# Helical minibinders against a SnoaL-like domain

A tryptophan stood out in this site, offering a broad aromatic ring where a β-sheet gave way to the target's last helix. The target was a SnoaL-like domain-containing protein from Pseudomonadota, and the starting design was a 65-residue minibinder that met it with two helices and their connecting loop. All structures and outcomes here were predicted by computer, and none was checked by experiment.

Target sequence: MSTATSTLQQIAHIHRQWHKSIVERDLDGLMSLYAGHARFESPTILFVEPGNQTGILDGREAIRGFFSEGFRKLSDAFTHWYRTDVFHTDRKQLIWEYPRDTPSGDQTDLVEVMDIEHGLIVHHRVYWGWRGLQSLLKTVEATRRQS

Starting binder: GEDEDKELLRRVIKAQFRMFLRNMKGLNEEIVKKVMKTAVRQIEKLDIYDEFTEEEREVIRQYLP

Folding the sequences together gives this model.
Amino acid sequence: MSTATSTLQQIAHIHRQWHKSIVERDLDGLMSLYAGHARFESPTILFVEPGNQTGILDGREAIRGFFSEGFRKLSDAFTHWYRTDVFHTDRKQLIWEYPRDTPSGDQTDLVEVMDIEHGLIVHHRVYWGWRGLQSLLKTVEATRRQS
Amino acid sequence: GEDEDKELLRRVIKAQFRMFLRNMKGLNEEIVKKVMKTAVRQIEKLDIYDEFTEEEREVIRQYLP
């Protein structure tokens, strides 16, 4: 491998380290996976940063702020859905979902898509299912009522 | 209160659907179907179909049962 680590190995590394960093609340480790000019799009931005109306953050420092607030405001109970090394890729995008069994048979509760360039995340998008959004809303309601 | 929470959820679901439409080309077809199935269910549960543009509604209709 004349350019060191293969693209597939880089993608698997990102998937493992992203999940590990969230579980360990390792903000520096997490941010090391993002390009300096990475874009992050997620509906959770609207929950974590009330002034944000687009659900888009541009730049690694803005993304760091989001995850820092997320670590403080949100429980980590959702990490029980994490599955290591279960993803799809075409060597440019890293895509995974967190399956969950529900009475409705809804198997997609969360889908994450990352565009990878030179071993770094350059664009990260998250699509939440109904159960996940309901859980986030309950968390926000509980926090607001205790303040 | 409850009204603020419902309005936040409406805004979040609309924003998420629009982010998906903006980015869905190039995604694996099975992932697109899964996300759209979830999105349509969310739109139906909140009764917000009429809040989208006609162009957006045309996409939604392609994934209705």

A script chose the substitutions, all of them in the binder. Each candidate was built on the incumbent, the best design up to that point, and compared with it.

## The surface around the target's Trp130

The first candidate, Q42F, replaced a second-helix glutamine that lay against the target's Trp130 and hydrogen-bonded to the backbone of Trp128. The modeled complex suggested much looser binding, and the starting design remained the incumbent. No reliable binding position emerged. Phenylalanine cannot make that hydrogen bond, which may have mattered in this background.

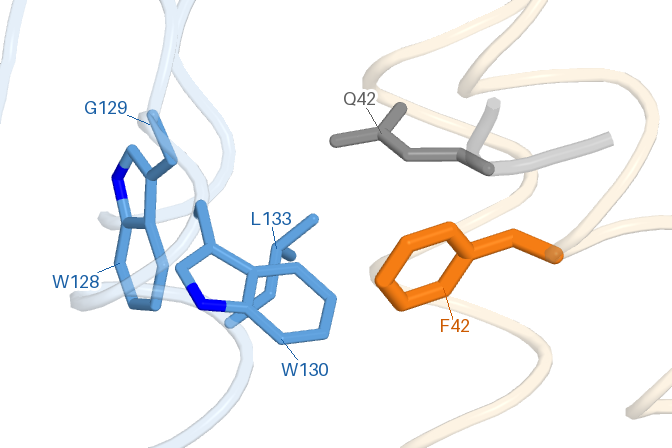
Q42F beside the target's Trp128, Gly129, Trp130 and Leu133, with the old side chain gray, the new one orange and target residues blue. In every panel, a dashed line is a polar contact in that particular model; the text follows the consensus of the predictions, so the two can differ.

L46R changed the binder's Leu46, a turn further along, which also rested on the target's Trp130. It was predicted to impair binding severely and was dropped. The model could not place this binder with confidence, perhaps because a long, charged side chain was a poor replacement for compact hydrocarbon against the ring.

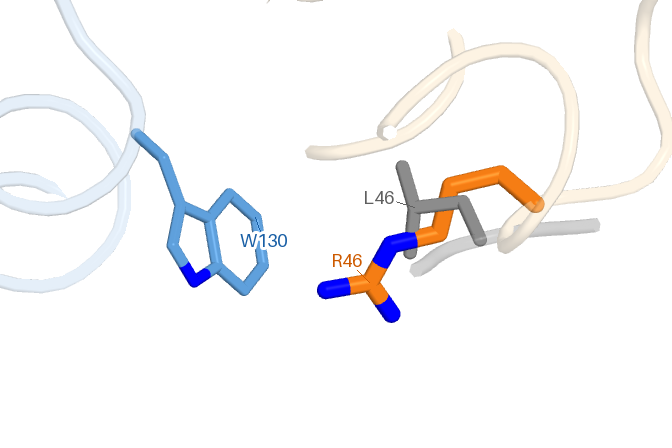
L46R beside the target's Trp130.

L9K+T38A altered a first-helix leucine lying against the target's Trp130 and Leu133, and a second-helix threonine that grazed Trp128, Gly129 and Trp130. With both in place, the binder was predicted to bind far more loosely, and neither was kept. Its placement was uncertain. A charge among nonpolar residues was a plausible cost, but the threonine's loss could also have contributed.

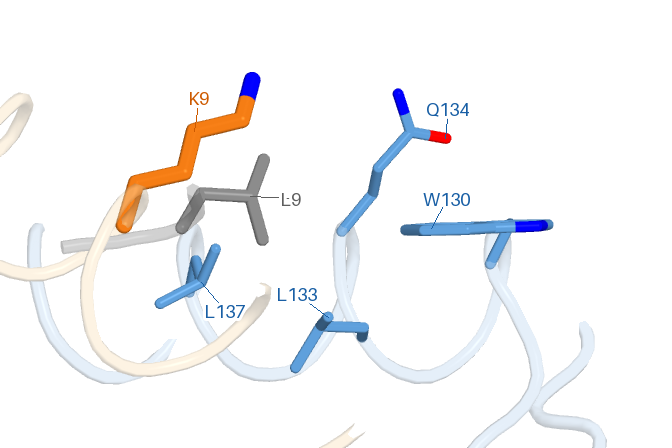
L9K near the target's Trp130, Leu133, Gln134 and Leu137.

## The loop and the target's sheet

G26K+I31F changed a loop glycine that brushed the target's Gln93 and a second-helix isoleucine seated on Ile95. This form was expected to grip less tightly and was set aside. The new lysine made a salt bridge with the target's Asp115 and a hydrogen bond to His123, but sat near the like charge of Arg125. The phenylalanine found no steady partner, and the binder's Leu9, Met19 and Leu27 each lost some packing. The polar gains apparently failed to cover these costs.

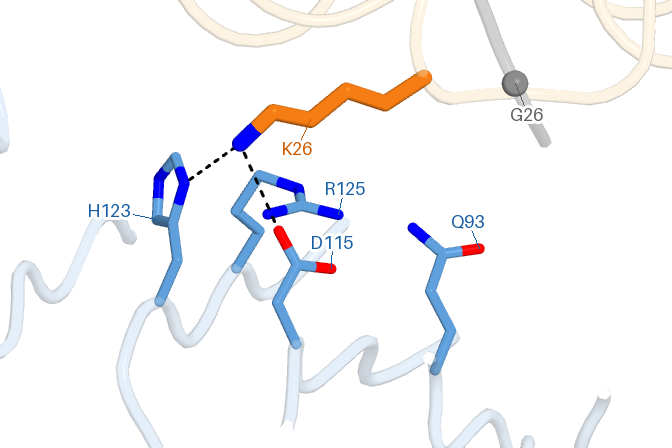
G26K among the target's Gln93, Asp115, His123 and Arg125.

L27T shortened a loop leucine that packed against the target's Val113. Its predicted effect was to leave binding about as it was, so the incumbent stood. Threonine only skimmed the target's Gln93, Arg125 and Tyr127, suggesting that the leucine's contact had contributed little.

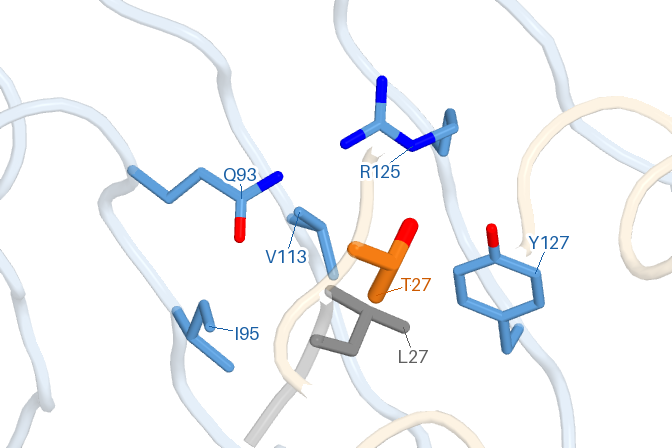
L27T near the target's Gln93, Ile95, Val113, Arg125 and Tyr127.

L27F+R41D enlarged that same leucine and reversed the charge of a second-helix arginine in marginal contact with the target's Asp106. Under this pair, the modeled interaction was disfavoured, and the candidate was discarded. It had no dependable placement. Crowding in the loop or repulsion between the aspartates might have been responsible.

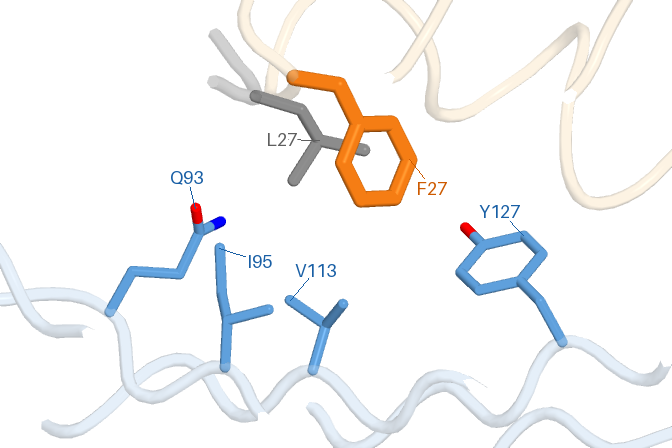
L27F near the target's Gln93, Ile95, Val113 and Tyr127.

F20W+K45E changed a first-helix phenylalanine resting on the target's Tyr127 and a second-helix lysine lying against Trp130. The model suggested looser binding, and the incumbent stayed. The new tryptophan held no steady contact, while the glutamate hardly reached the target's Trp130. Either lapse could have explained the result, since a bigger ring need not fit and glutamate offers less hydrocarbon than lysine.

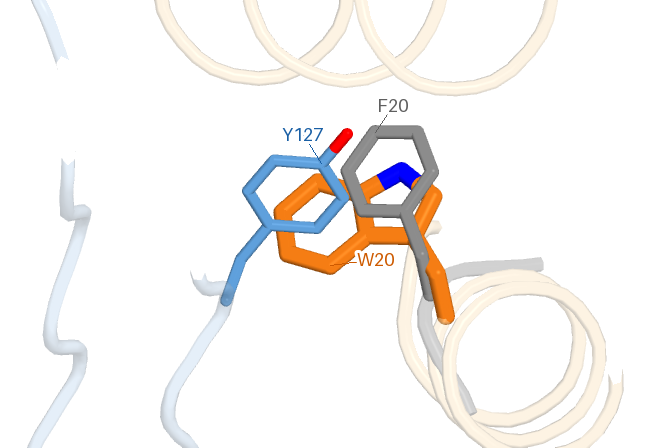
F20W beside the target's Tyr127.

## Along the first helix

L8F+K45E replaced a first-helix leucine packed against the target's Phe47, along with the lysine that lay on Trp130. The pair was expected to impair binding greatly and was rejected. No convincing complex formed. K45E was common to this candidate and the previous one, which made it suspect, but it was never tried alone.

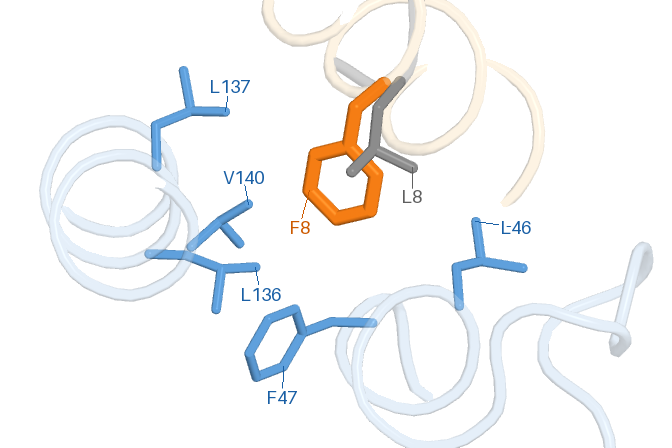
L8F among the target's Leu46, Phe47, Leu136, Leu137 and Val140.

D5F removed an aspartate near the binder's N-terminus that touched the target's Leu137, sat close to the like-charged Glu141 and formed a salt bridge with Arg144. With phenylalanine there, the binder was computed to bind much more loosely, so the aspartate stayed. The placement was unreliable, but losing the salt bridge plausibly cost more than relief from repulsion could repay.

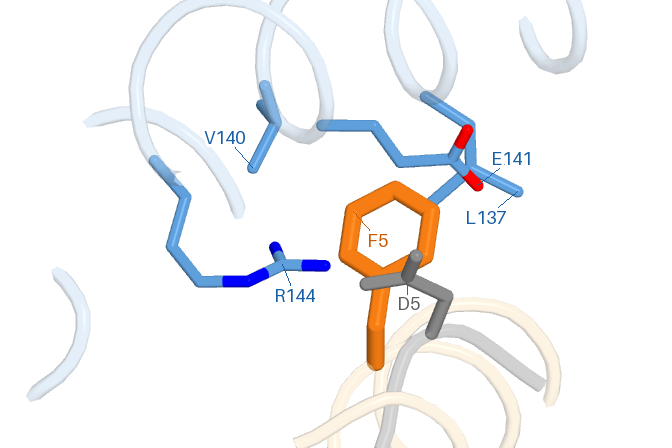
D5F laid onto the earlier design's pose, near the target's Leu137, Val140, Glu141 and Arg144.

R22N changed an arginine at the other end of the helix, which formed a salt bridge with the target's Glu41. This form was predicted to grip far less tightly and was not retained. The model settled on no clear arrangement. Asparagine, short and neutral, presumably lacked both the reach and the charge that the glutamate called for.

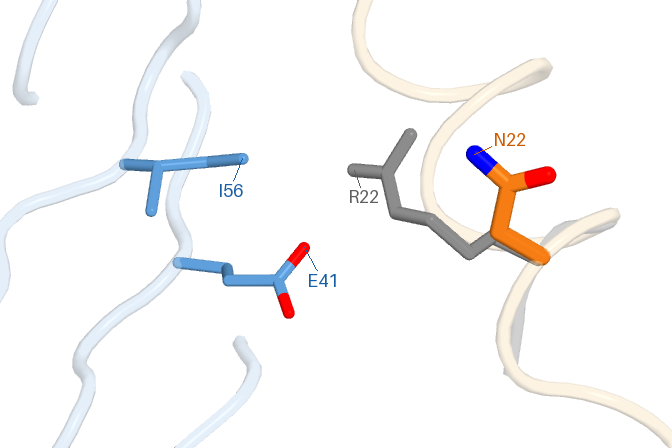
R22N near the target's Glu41 and Ile56.

## The second helix and its neighbours

L27T+K34R combined the loop threonine, in place of the leucine on the target's Val113, with a change to a second-helix lysine that packed against Glu97 and formed a salt bridge with it. Their computed effect was to strengthen binding, and this candidate became the incumbent. Arginine kept the salt bridge, and threonine made only glancing contacts. The binder's Met19, Arg22 and Asn28 gained packing on the target's Arg125, Ile56 and Ile95, respectively, while some first-helix contacts lapsed. Because L27T alone had been neutral, K34R was the likelier cause, perhaps through the broader hydrogen-bonding reach of its guanidinium group, though the two may have cooperated.

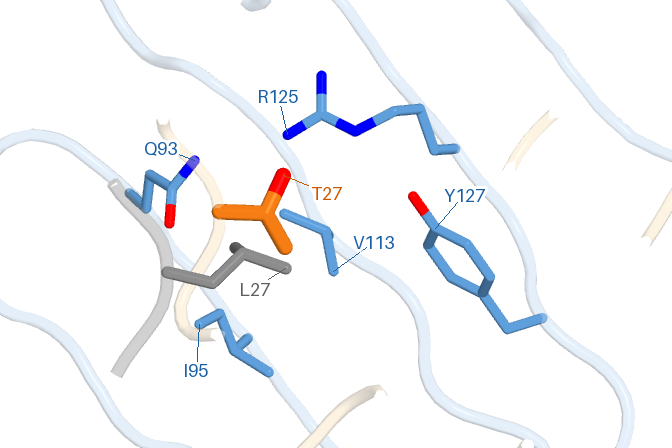
L27T near the target's Gln93, Ile95, Val113, Arg125 and Tyr127.

Q42F was then applied to the new incumbent, whose glutamine lay against the target's Trp130 without the earlier hydrogen bond to Trp128. Under this substitution, the predicted interaction was favoured, and it was carried forward. The ring packed on the target's Trp130, Leu133 and Gln134. The binder's Arg41 and Lys45 also settled on Trp130, and its Leu8 reached Val140. With no hydrogen bond left to sacrifice, the larger nonpolar surface may have been a net gain, which would explain the reversal from the first candidate.

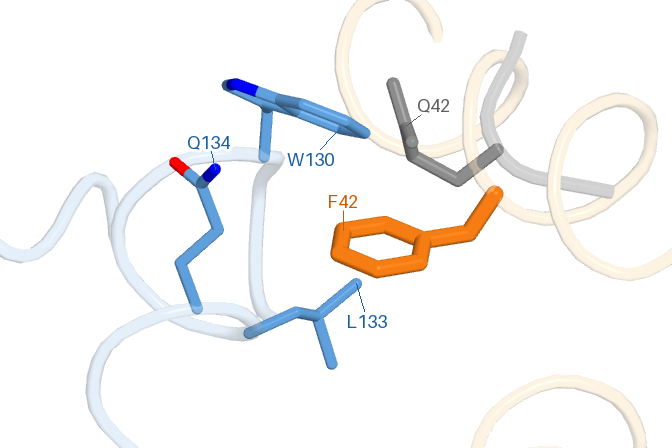
Q42F against the target's Trp130, Leu133 and Gln134.

M19E+F42Y changed a first-helix methionine lying across the target's Glu41, Arg125 and Tyr127, and added a hydroxyl to the ring on Trp130, Leu133 and Gln134. The modeled complex pointed to much looser binding, and the incumbent held. The new glutamate hydrogen-bonded to the backbone of the target's Val126 but sat close to Glu41, while the tyrosine no longer packed on Gln134. Repulsion between the glutamates seemed the likeliest cost, although this candidate could not establish it.

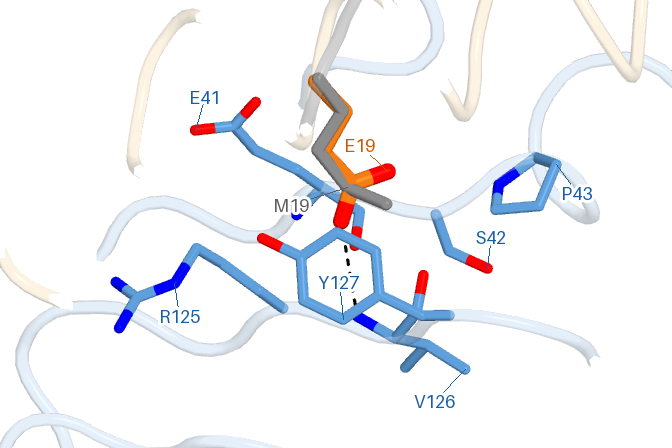
M19E among the target's Glu41, Ser42, Pro43, Arg125, Val126 and Tyr127.

V12I+I31F enlarged a first-helix valine on the target's Pro43 and Leu46, and the second-helix isoleucine, which now touched His88, Ile95, Glu97 and Val111. The pair was predicted to improve binding, and this candidate became the incumbent. The binder's Ile12 extended to the target's Leu136, and its Ala15 came to rest on the target's Leu46. The phenylalanine, which had found no partner alongside G26K, now lay on the target's His88, Ile95 and Glu97. Fuller packing was a reasonable explanation, but neither substitution could be credited separately.

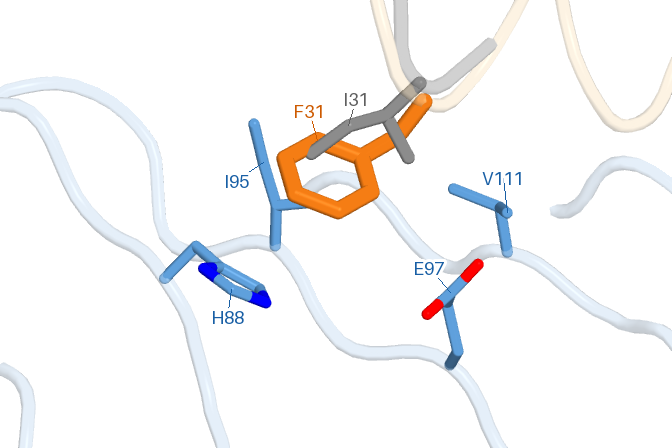
I31F beside the target's His88, Ile95, Glu97 and Val111.

## The target-facing sides of both helices

L9K+L64R changed the first-helix leucine, now lying against the target's Leu137, and a leucine near the binder's C-terminus with no steady target contact. With both in place, the binder was expected to bind far more loosely, and they were dropped. Lysine kept the contact with the target's Leu137 and formed a salt bridge with Glu141, while the arginine had no steady partner. The binder's Leu8, Met19 and Asn28 lost some packing. Both L9K candidates had fared badly, hinting that this position preferred a nonpolar residue, though each carried a second change.

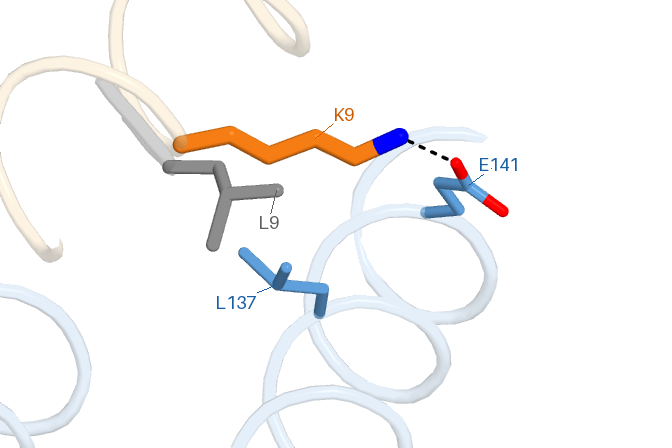
L9K beside the target's Leu137 and Glu141.

V35G+T38A trimmed two second-helix residues, a valine on the target's Asp109 and Val111 and a threonine now hydrogen-bonded to the backbone of Trp130. This form was modeled as gripping much less tightly and was rejected. Neither replacement kept a steady contact, and the binder's Asp5, Ile12 and Asn28 also lost packing. The lost surface, the missing hydroxyl and glycine's tendency to destabilize helices could all have contributed.

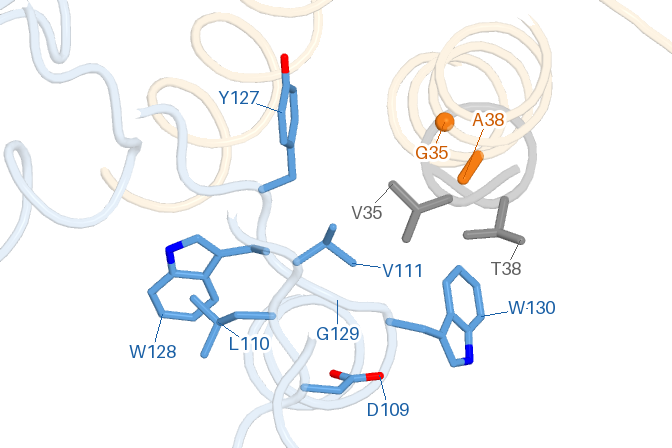
V35G+T38A near the target's Asp109, Leu110, Val111, Tyr127, Trp128, Gly129 and Trp130.

F42Y alone altered the ring packed against the target's Trp130, Leu133 and Gln134. Its predicted effect was to leave binding essentially unchanged, and phenylalanine was retained. Tyrosine stayed on the target's Trp130 and Leu133, trading packing on Gln134 for a hydrogen bond to that residue's backbone. This apparently even exchange implicated M19E in the earlier loss, although the background had since changed.

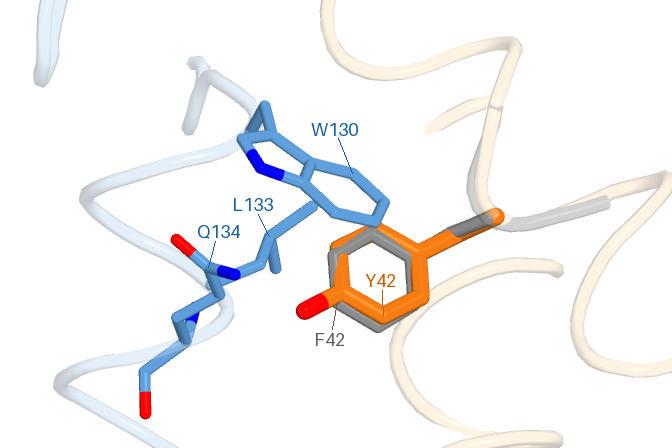
F42Y against the target's Trp130, Leu133 and Gln134.

F31L replaced the ring lying on the target's His88, Ile95 and Glu97. Under this substitution, the computed interaction was strongly disfavoured, and the incumbent stayed. Leucine made no steady contact, and the binder's Asn28, Val35 and Ala39 lost packing too, as though the second helix had lost a support. Isoleucine had once reached this patch, so shape probably mattered as well as size.

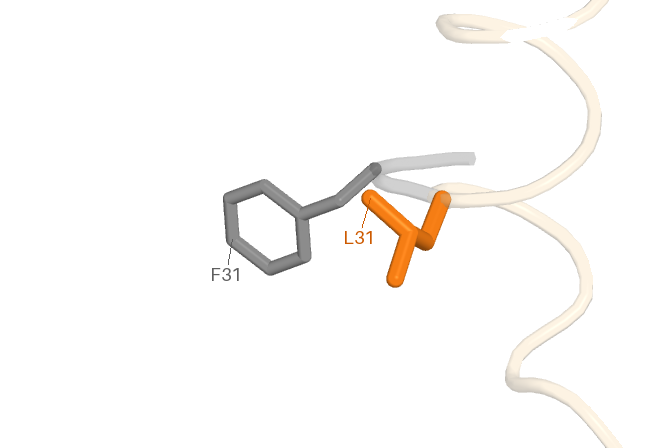
F31L with the old binder laid onto the new pose, where no target residue was close enough to draw.

## The complete interface

The best design carried V12I+L27T+I31F+K34R+Q42F. It was predicted to bind far better than the starting design, with a confidently modeled interface.

Final binder: GEDEDKELLRRIIKAQFRMFLRNMKGTNEEFVKRVMKTAVRFIEKLDIYDEFTEEEREVIRQYLP

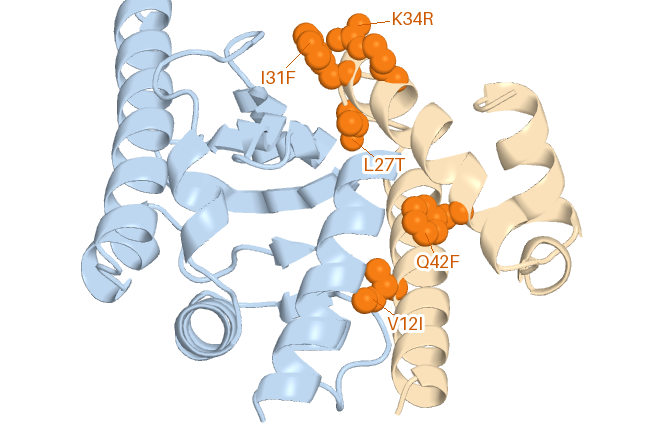
The final complex, with the target pale blue, the binder pale orange and side chains that differ from the start shown as orange spheres.

## What this target wanted

The predictions favored close packing by both helices. On the second, they favored phenylalanine or tyrosine at binder position 42, against the target's Trp130 and Leu133, and phenylalanine over leucine at 31, against His88 and Ile95. Both rings depended on the surrounding design, so a substitution that lost in one background was worth revisiting in another. On the first helix, the binder's Leu8, Leu9, Ile12 and Ile13 covered the target's nonpolar surface from Pro43, Leu46 and Phe47 across to Leu133, Leu136, Leu137 and Val140.

Around that packing, the predictions favored complementary charges: the binder's Asp5 for the target's Arg144, Arg22 for Glu41 and Arg34 for Glu97. The binder's Gln16 and Thr38 supplied hydrogen bonds to the target's backbone at Trp128 and Trp130, while loop position 27 tolerated a small polar residue.

The predictions argued against removing the charge at binder position 5 or 22 and against arginine at 46. Evidence from paired substitutions also discouraged lysine at 9, glutamate at 19 or 45, and stripping back 35 and 38 together. A new salt bridge or hydrogen bond was no guarantee of better predicted binding when packing was lost alongside it.